Engineer: The target is a DUF503 domain-containing protein from Aerococcaceae. Its site is mostly helical, with adjoining loops, and the binder is an antibody Fv.

Target sequence: MLVLVMEISIKLPYANSLKDKRSIRQSLVSQLKKGFSVSVRETAHQEDYQQLHLSLALVCLSELEGEQYAQRIEDFLYDFTLDKSCELQNVIWDILVVE

Starting binder: VH: EVQLVQSGAEVKKPGASVKVSCKASGYTFTAYVIHWVRQAPGQGLEWIGGIKPPDGPTKYRRKFQGRVTMTADTSTSTVYMELSSLRSEDTAVYYCTRALNPFFNGFLGYWGQGTLVTVSS VL: DVQVTQSPSSLSASVGDRVTITCRSSQSISEGNFEIYASWYLHKPGKAPQLLIYGNSNRASGVPDRFSGSGSGTDFTLTISSLQPEDFATYYCLQKVLLNLTFGQGTKVEIK

Computed backbone of the complex, before any changes:
């Protein structure tokens, strides 16, 4: 079984509260789940309203499919963060072989 | 008061480049995306792309990818659009426009006065 | 890539008429249900475009209430309930999918 895993770090320089961050996080998580059918959660920086870190996973049928999903998710993240005046700081991904 | 003031009209020959400036005032320059939109004679509006100051990121319409470069200078609050390898169909009025809201940068709320670029042989 | 078509391309109308302009976008059926937002612009020769409606149905500041927007999905509508002399202009819809922006071809509203 192949699993795409991604770690995503975003800076929110114009967020002024955890409420501002929550609005952006909810939109991002919703669109990732609906658009790519991923499992995704915030896994760090929960109390920092200017930082958002998400971890996600997706089952893949091949290494090529996983790489294509990773690219499509990165393209989406670039567009999302530009639209929301956020900074996409880092995206790290790998394809794990399970079993 | 939000203002966008563009550089003056330009006449260019085919194959040249043009660089249009857009000086912004009345708001936090780095908080908003600045877009460029053009209108050729007898044609509709066409989105070219946008930049988030100071250093990007940028987004360009695929049609212009490879011919357009957008830059910003925070010391002068000025955005630049450079279009290379000019052709007669690039003759147009070019507008800079600022996003209405920093969390919805795709609604074009404020507009510069326009810059006529004429490409003639 | 998304294509945006306005209907009609032009129309003739009289002061007081109700005008309806539609904006339809082609839909990508790839992996996402990315939400499409529309905005509407008024453009007169020699002037910069003016934002009328954003986020499908929100009037921009200072825009008269005779202008209204509606729609969702891939189909959007601008309505002018009672056309005024200053409303003779070209109207553009702009489709937004994140920061991917596409104008319709425009609708010219002319005096009859």
């Amino acid at each position: 079984m192949l699993v795409l895993v991604m770690e995503i770090s975003i800076k929110l320089p114009y967020a002024n509260s955890l409420k501002d961050k929550r609005s952006i996080r909810q939109s991002l998580v919703s669109q990732l789940k609906k658009g790519f059918s991923v499992s995704v959660r915030e896994t760090a920086h929960q109390e920092d309203y200017q930082q958002l870190h998400l971890s996600l996973a997706l089952v893949c049928l091949s290494e090529l499919e996983g790489e294509q999903y990773a690219q499509r998710i990165e393209d989406f993240l670039y567009d999302f963060t530009l639209d929301k005046s956020c900074e996409l700081q880092n995206v790290i991904w790998d394809i794990l072989v399970v079993e | 008061e939000v203002q966008l003031v563009q550089s003056g009209a330009e006449v260019k020959k085919p194959g040249a480049s043009v660089k249009v400036s857009c000086k912004a005032s009345g708001y936090t320059f780095t908080a908003y995306v600045i877009h460029w939109v053009r209108q050729a004679p007898g044609q509709g509006l066409e989105w070219i792309g946008g930049i988030k100051p100071p250093d990007g990121p940028t987004k360009y319409r695929r049609k212009f990818q490879g011919r357009v470069t957008m830059t910003a200078d925070t010391s002068t609050s000025t955005v630049y659009m450079e279009l290379s390898s000019l052709r007669s169909e690039d003759t147009a009025v070019y507008y800079c426009t600022r996003a209405l809201n920093p969390f919805f940068n795709g609604f074009l709320g404020y507009w510069g006065q326009g810059t006529l670029v004429t490409v003639s042989s | 890539d998304v294509q945006v078509t306005q209907s009609p391309s032009s129309l003739s109308a009289s002061v007081g008429d109700r005008v309806t302009i539609t904006c339809r976008s082609s839909q990508s059926i790839s992996e996402g249900n990315f939400e499409i937002y529309a905005s509407w612009y008024l453009h007169k020769p020699g002037k910069a475009p003016q934002l009328l409606i954003y986020g499908n149905s929100n009037r921009a500041s200072g825009v008269p209430d005779r202008f209204s927007g509606s729609g969702s999905g891939t189909d959007f509508t601008l309505t002018i309930s009672s056309l005024q002399p200053e409303d003779f202009a070209t109207y553009y819809c702009l489709q937004k999918v994140l920061l991917n922006l596409t104008f319709g071809q425009g609708t010219k509203v002319e005096i009859k």

Analyst: All structures and outcomes here are computed, and only experiments could confirm them. Binder residues carry HC or LC, for heavy or light chain, and unmarked residues are the target's. Numbering is sequential along each chain.

Engineer: HC Pro102 hydrogen-bonds to Ser85 through its backbone. What does HC p.Pro102Leu do?

Analyst: It ranks far worse than the start, with no reliable pose. Proline's rigidity may support the CDR-H3 loop in this setting.

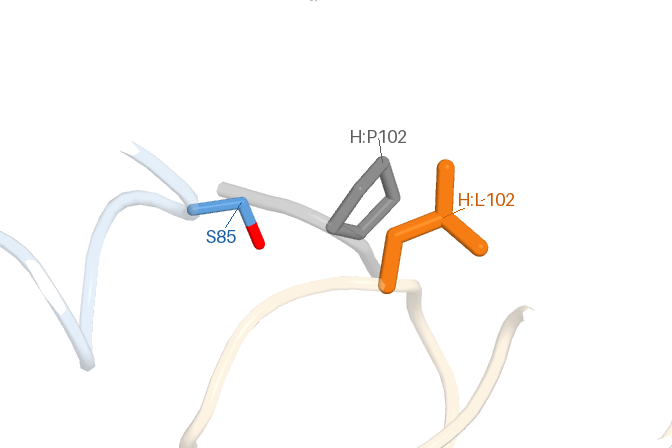
HC p.Pro102Leu beside Ser85, with the old side chain gray, the new one orange and target residues blue. These views use one predicted model apiece and draw its polar contacts as dashes; the text follows the consensus of the predictions, so the two can differ.

Engineer: HC Ala31 touches Tyr14 and bonds to Ser85, while HC Pro57 rests on Tyr78 and Leu82. What about HC p.Ala31Thr with HC p.Pro57Met?

Analyst: The ranking hardly moves, so the start remains the running best. Both replacements keep those contacts, which may explain the tie. HC Lys52 gains a bond to the Cys86 backbone, while HC Val33 leaves Leu82.

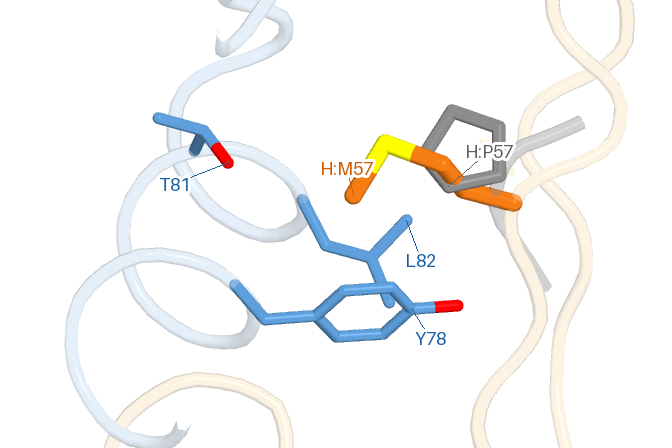
HC p.Pro57Met with Tyr78, Thr81 and Leu82.

Engineer: And LC p.Glu31Ser, where the glutamate has no lasting target contact?

Analyst: It is computed to be neutral. Serine finds no partner either, so this charge seems unimportant.

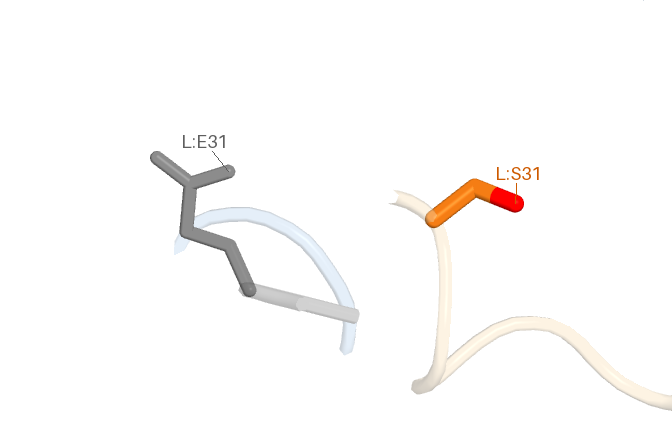
LC p.Glu31Ser, with the old binder overlaid on the new pose and no target residue close enough to draw.

Engineer: Take HC p.Ala31Gly, LC p.Asn33Ala and LC p.Asn58Asp together. HC Ala31 meets Tyr14 and Ser85, LC Asn33 grazes Lys34, and LC Asn58 has no steady partner.

Analyst: The design ranks about level and is not kept. Glycine retains the backbone bond to Ser85, but neither it nor HC Phe103 packs against Tyr14. Neither new LC residue holds a contact. Why the lost packing costs so little is unclear.

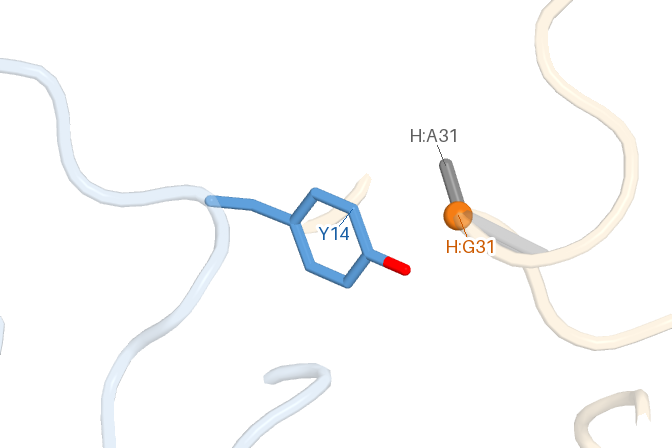
HC p.Ala31Gly beside Tyr14.

Engineer: HC Pro57 lies against Tyr78 and Leu82, and LC Leu99 against Leu82 and Asp83. How do HC p.Pro57Arg and LC p.Leu99Val fare?

Analyst: They bring a large predicted gain and make the new running best. Arginine keeps proline's packing, adds Thr81, and hydrogen-bonds to Thr81 and the Cys86 backbone. Valine adds Asp79 to leucine's contacts, and LC Asn100 bonds to Asp79 too. Arginine's long stem and polar tip plausibly suit this mixed surface, but the two edits' contributions cannot be separated.

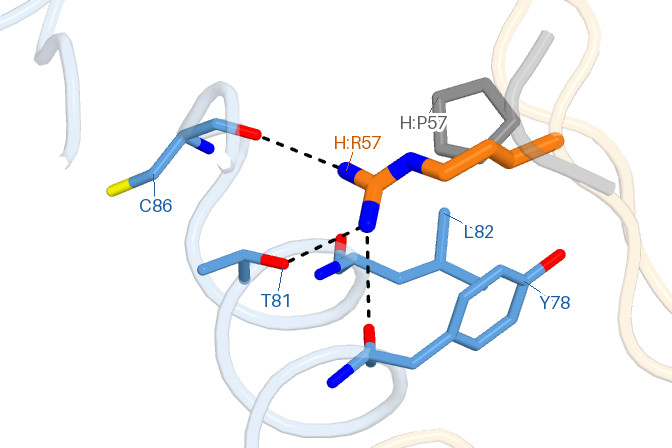
HC p.Pro57Arg with Tyr78, Thr81, Leu82 and Cys86.

Engineer: On that background, what comes of HC p.Pro102Leu, replacing the proline bonded to Ser85?

Analyst: A large predicted loss. No dependable pose emerges, so contacts cannot explain it, and proline stays.

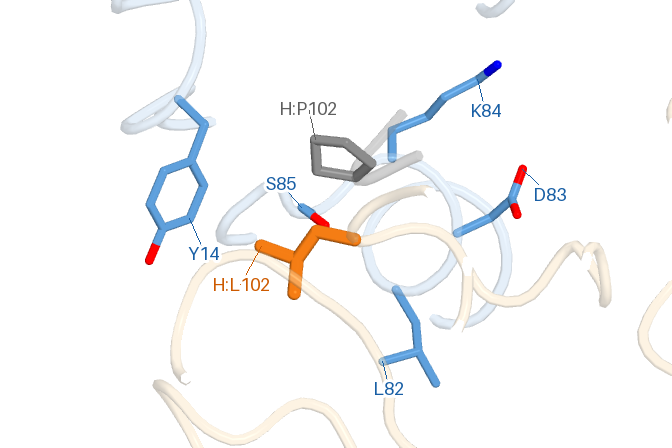
HC p.Pro102Leu overlaid on the earlier design's pose, with Tyr14, Leu82, Asp83, Lys84 and Ser85.

Engineer: HC Lys52 in CDR-H2 now sits against Leu82 and Ser85. What about HC p.Lys52Leu?

Analyst: The modelled interface improves, and the edit carries forward. Leucine has the same partners, probably supplying the packing without the cost of partly burying a charge.

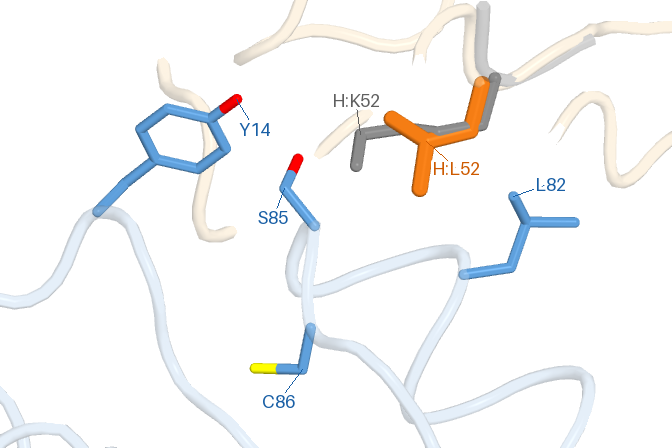
HC p.Lys52Leu with Tyr14, Leu82, Ser85 and Cys86.

Engineer: HC Arg57 covers Tyr78 and Leu82 and bonds to Thr81 and Cys86. How does HC p.Arg57Trp compare?

Analyst: It ranks worse. Tryptophan lies against Glu87 and Leu88 instead, suggesting that its bulky ring fits arginine's place poorly. A new contact between LC Phe34 and Gly35 does not compensate.

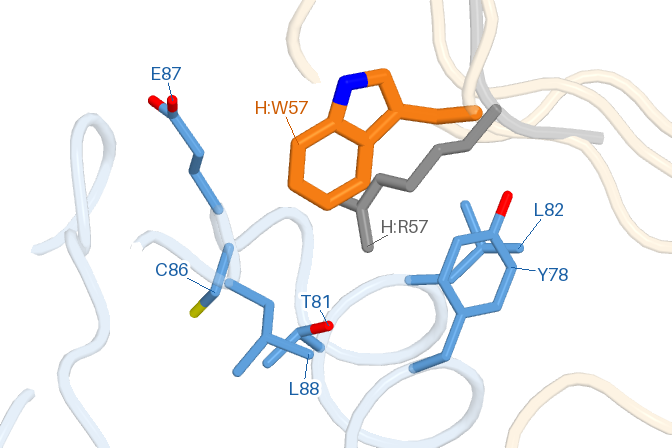
HC p.Arg57Trp with Tyr78, Thr81, Leu82, Cys86, Glu87 and Leu88.

Engineer: Suppose HC p.Arg57Ser replaces that same arginine, alongside HC p.Gly106Glu at a glycine that brushes Asp83.

Analyst: The pair is computed to be strongly unfavorable, without a trustworthy pose. Serine may be too short, and glutamate may repel Asp83, but neither can be blamed alone.

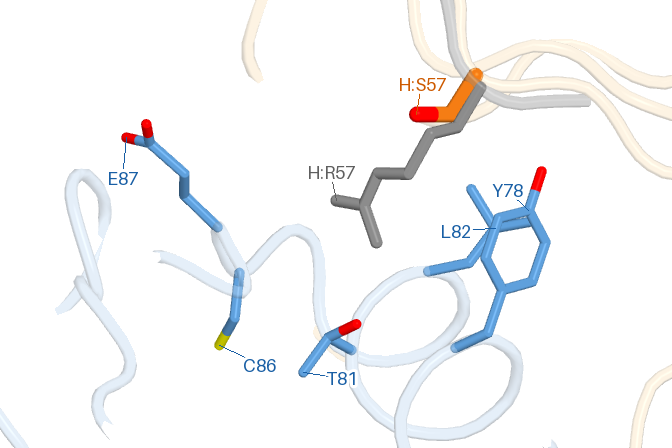
HC p.Arg57Ser overlaid on the earlier design's pose, with Tyr78, Thr81, Leu82, Cys86 and Glu87.

Engineer: LC Gly32 only skims Gly35. What follows from LC p.Gly32Ala?

Analyst: Essentially no predicted change, so glycine stays. Alanine makes no persistent contact, suggesting a peripheral position, although HC Phe103 picks up Asp20.

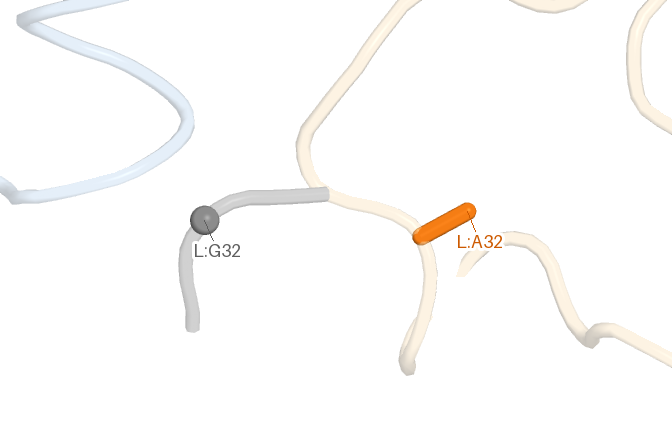
LC p.Gly32Ala, with the old binder overlaid on the new pose and no target residue near enough to show.

Engineer: HC Asn105 nestles against Asp83, hydrogen-bonds to it through backbone and side chain, and also bonds to Ser85. What about HC p.Asn105Lys?

Analyst: The modelled interface deteriorates sharply. Lysine lies along Asp83, Lys84 and Ser85 and still bonds to Ser85, but the Asp83 bonds vanish, as does the bond from HC Pro102 to Ser85. Asparagine's compact geometry apparently matters more than offering Asp83 an opposite charge.

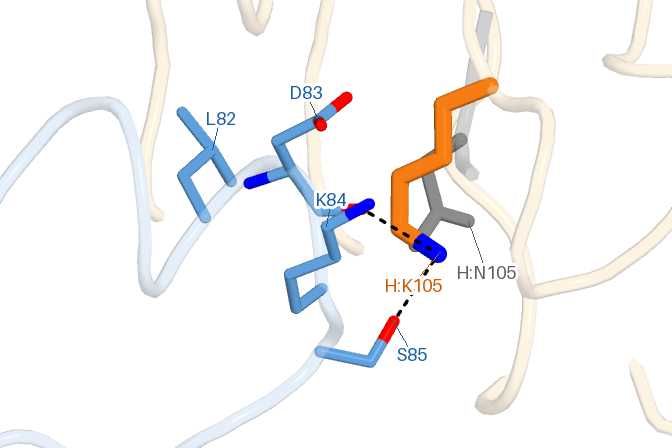
HC p.Asn105Lys with Leu82, Asp83, Lys84 and Ser85.

Engineer: LC Leu98 in CDR-L3 presses against Phe76, Asp79 and Phe80. How does LC p.Leu98Gly do?

Analyst: It gives a predicted loss. Glycine merely grazes Asp83. LC Phe34 trades Phe76 for Lys34 and Gly35, LC Glu35 meets Gln31, and HC Val33 and LC Asn100 lose their contacts with Leu82 and Asp79. Leucine probably anchors the light chain on the helix's aromatic patch.

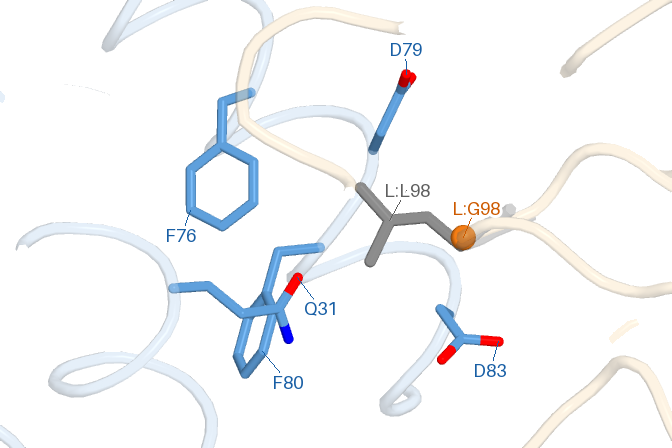
LC p.Leu98Gly with Gln31, Phe76, Asp79, Phe80 and Asp83.

Engineer: And HC p.Arg57His, at the arginine spanning Tyr78, Thr81, Leu82 and Cys86?

Analyst: It ranks about even, and arginine stays. Histidine contacts Tyr78, Thr81 and Leu82 and bonds to the Tyr78 and Leu82 backbones, while HC Gly56 adds a bond to Tyr78. Packing combined with hydrogen bonding seems to be what suits this spot.

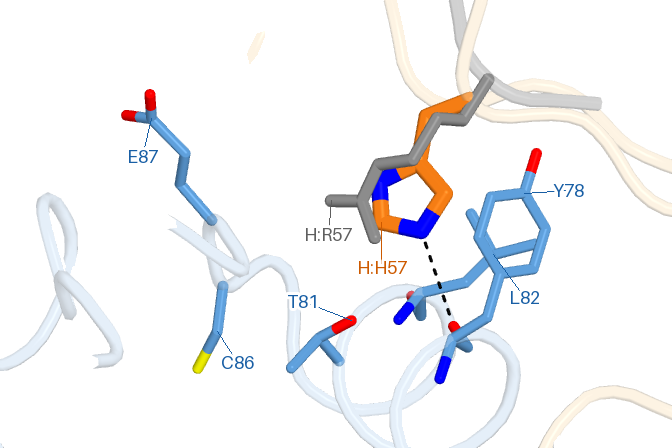
HC p.Arg57His with Tyr78, Thr81, Leu82, Cys86 and Glu87.

Engineer: What if HC p.Ala31Gly accompanies LC p.Leu98Gly? The alanine meets Tyr14 and Ser85, and the leucine meets Phe76, Asp79 and Phe80.

Analyst: That is computed to be unfavorable. HC Gly31 bonds to Tyr14 and Ser85 through its backbone, but HC Thr30 loses Tyr14, HC Val33 loses Leu82, and LC Gly98 only brushes Asp83. Since removing the leucine alone also ranks worse, that edit could account for it.

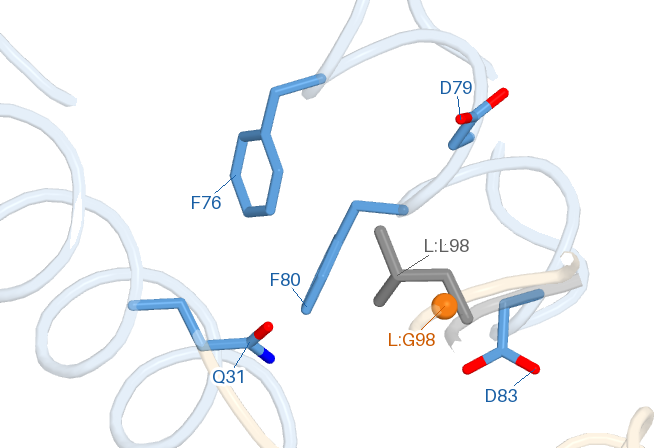
LC p.Leu98Gly amid Gln31, Phe76, Asp79, Phe80 and Asp83.

Engineer: HC Phe104 makes glancing contact with Asp83 and Lys84. What does HC p.Phe104Asp do?

Analyst: The design ranks better and becomes the running best. Aspartate forms a salt bridge with Lys84, which may outweigh having the like-charged Asp83 nearby. HC Phe103 also gains Asp20, HC Asn105 bonds to the Leu82 backbone, and LC Phe34 reaches Gly35.

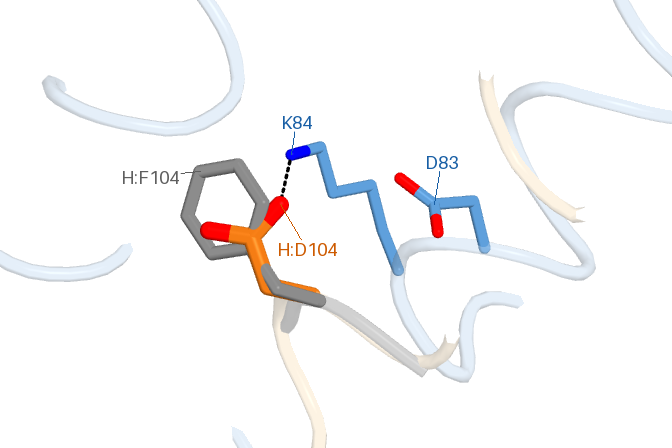
HC p.Phe104Asp with Asp83 and Lys84.

Engineer: HC Phe103 touches Tyr14, Asp20 and Ile24, its backbone bonding to Lys84, while LC Lys96 makes a salt bridge with Asp83. What about HC p.Phe103Thr with LC p.Lys96Arg?

Analyst: The modelled interface deteriorates. Threonine keeps only the backbone bond. Arginine preserves the bridge but sits near the positive Lys84. Lost aromatic packing, repulsion or both could be responsible.

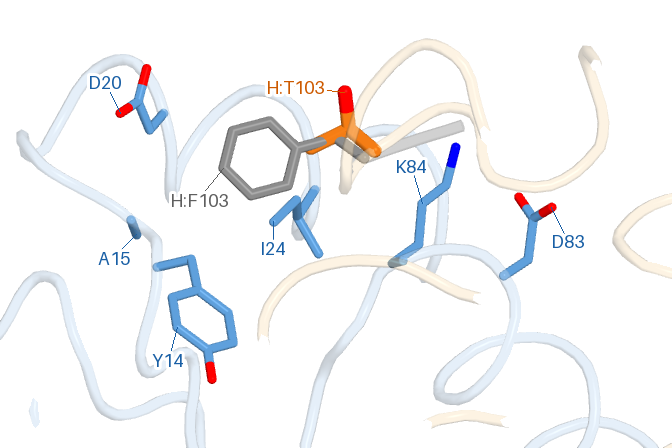
HC p.Phe103Thr with Tyr14, Ala15, Asp20, Ile24, Asp83 and Lys84.

Engineer: Consider HC p.Pro54Gly, HC p.Pro102Leu and LC p.Asn33Asp. HC Pro54 skims Tyr14, HC Pro102 bonds through its backbone to Ser85, and LC Asn33 currently has no stable contact.

Analyst: Together they give a predicted gain, and all are kept. HC Leu102 trades the Ser85 bonds for packing against Tyr14, HC Gly54 has no steady partner, and LC Asp33 just reaches Lys34. HC Arg57 adds packing against Thr81, while LC Phe34 leaves Gly35 and LC Leu98 loses a contact with Asp83.

The leucine edit alone ranks far worse on earlier backgrounds, so context evidently matters. Perhaps glycine makes room near Tyr14, but LC Asp33 or the inherited HC Leu52 and HC Asp104 could also contribute.

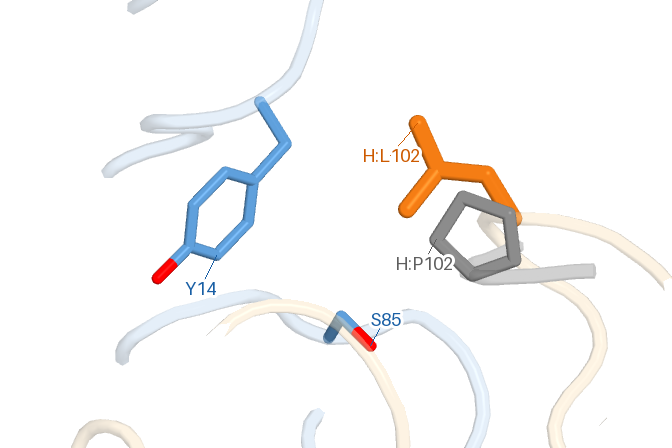
HC p.Pro102Leu with Tyr14 and Ser85.

Engineer: Which design ranks best overall?

Analyst: That one, which ranks far better than the start and has a confidently predicted interface. It carries HC p.Lys52Leu, HC p.Pro54Gly, HC p.Pro57Arg, HC p.Pro102Leu, HC p.Phe104Asp, LC p.Asn33Asp and LC p.Leu99Val.

Final binder: VH: EVQLVQSGAEVKKPGASVKVSCKASGYTFTAYVIHWVRQAPGQGLEWIGGILPGDGRTKYRRKFQGRVTMTADTSTSTVYMELSSLRSEDTAVYYCTRALNLFDNGFLGYWGQGTLVTVSS VL: DVQVTQSPSSLSASVGDRVTITCRSSQSISEGDFEIYASWYLHKPGKAPQLLIYGNSNRASGVPDRFSGSGSGTDFTLTISSLQPEDFATYYCLQKVLVNLTFGQGTKVEIK

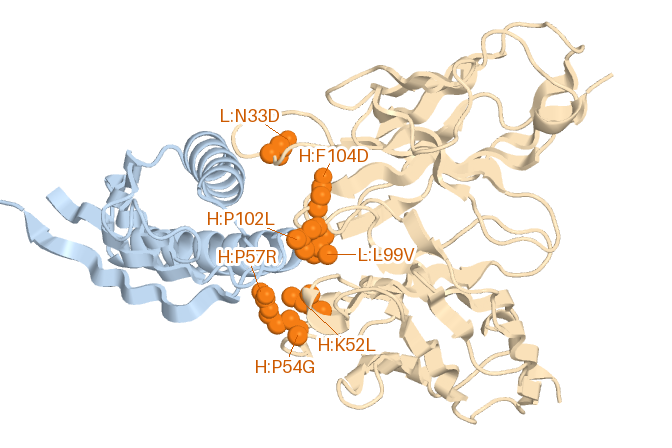
The whole final complex, with the target pale blue, the binder pale orange and side chains that differ from the start as orange spheres.

Engineer: What does this target want from a binder?

Analyst: The predictions favor hydrophobic cover on its exposed patches: LC Leu98 and LC Phe34 around Phe76, HC Leu52, HC Val33 and LC Val99 around Leu82, and HC Phe103 against Tyr14 and Ile24. HC position 57 does best with a side chain that both packs and hydrogen-bonds, such as arginine or histidine.

They also favor a compact amide at HC Asn105, and the models pair HC Lys59 with Asp79 and LC Lys96 with Asp83. Aspartate is preferred to phenylalanine at HC position 104, though its Lys84 bridge is absent from the final model.

They argue against tryptophan at HC position 57, lysine at HC position 105 and glycine at LC position 98. HC Ser57 with HC Glu106, and HC Thr103 with LC Arg96, are disfavored as pairs. Leucine at HC position 102 is favored only in the final combination, so it should not be assumed to transfer alone.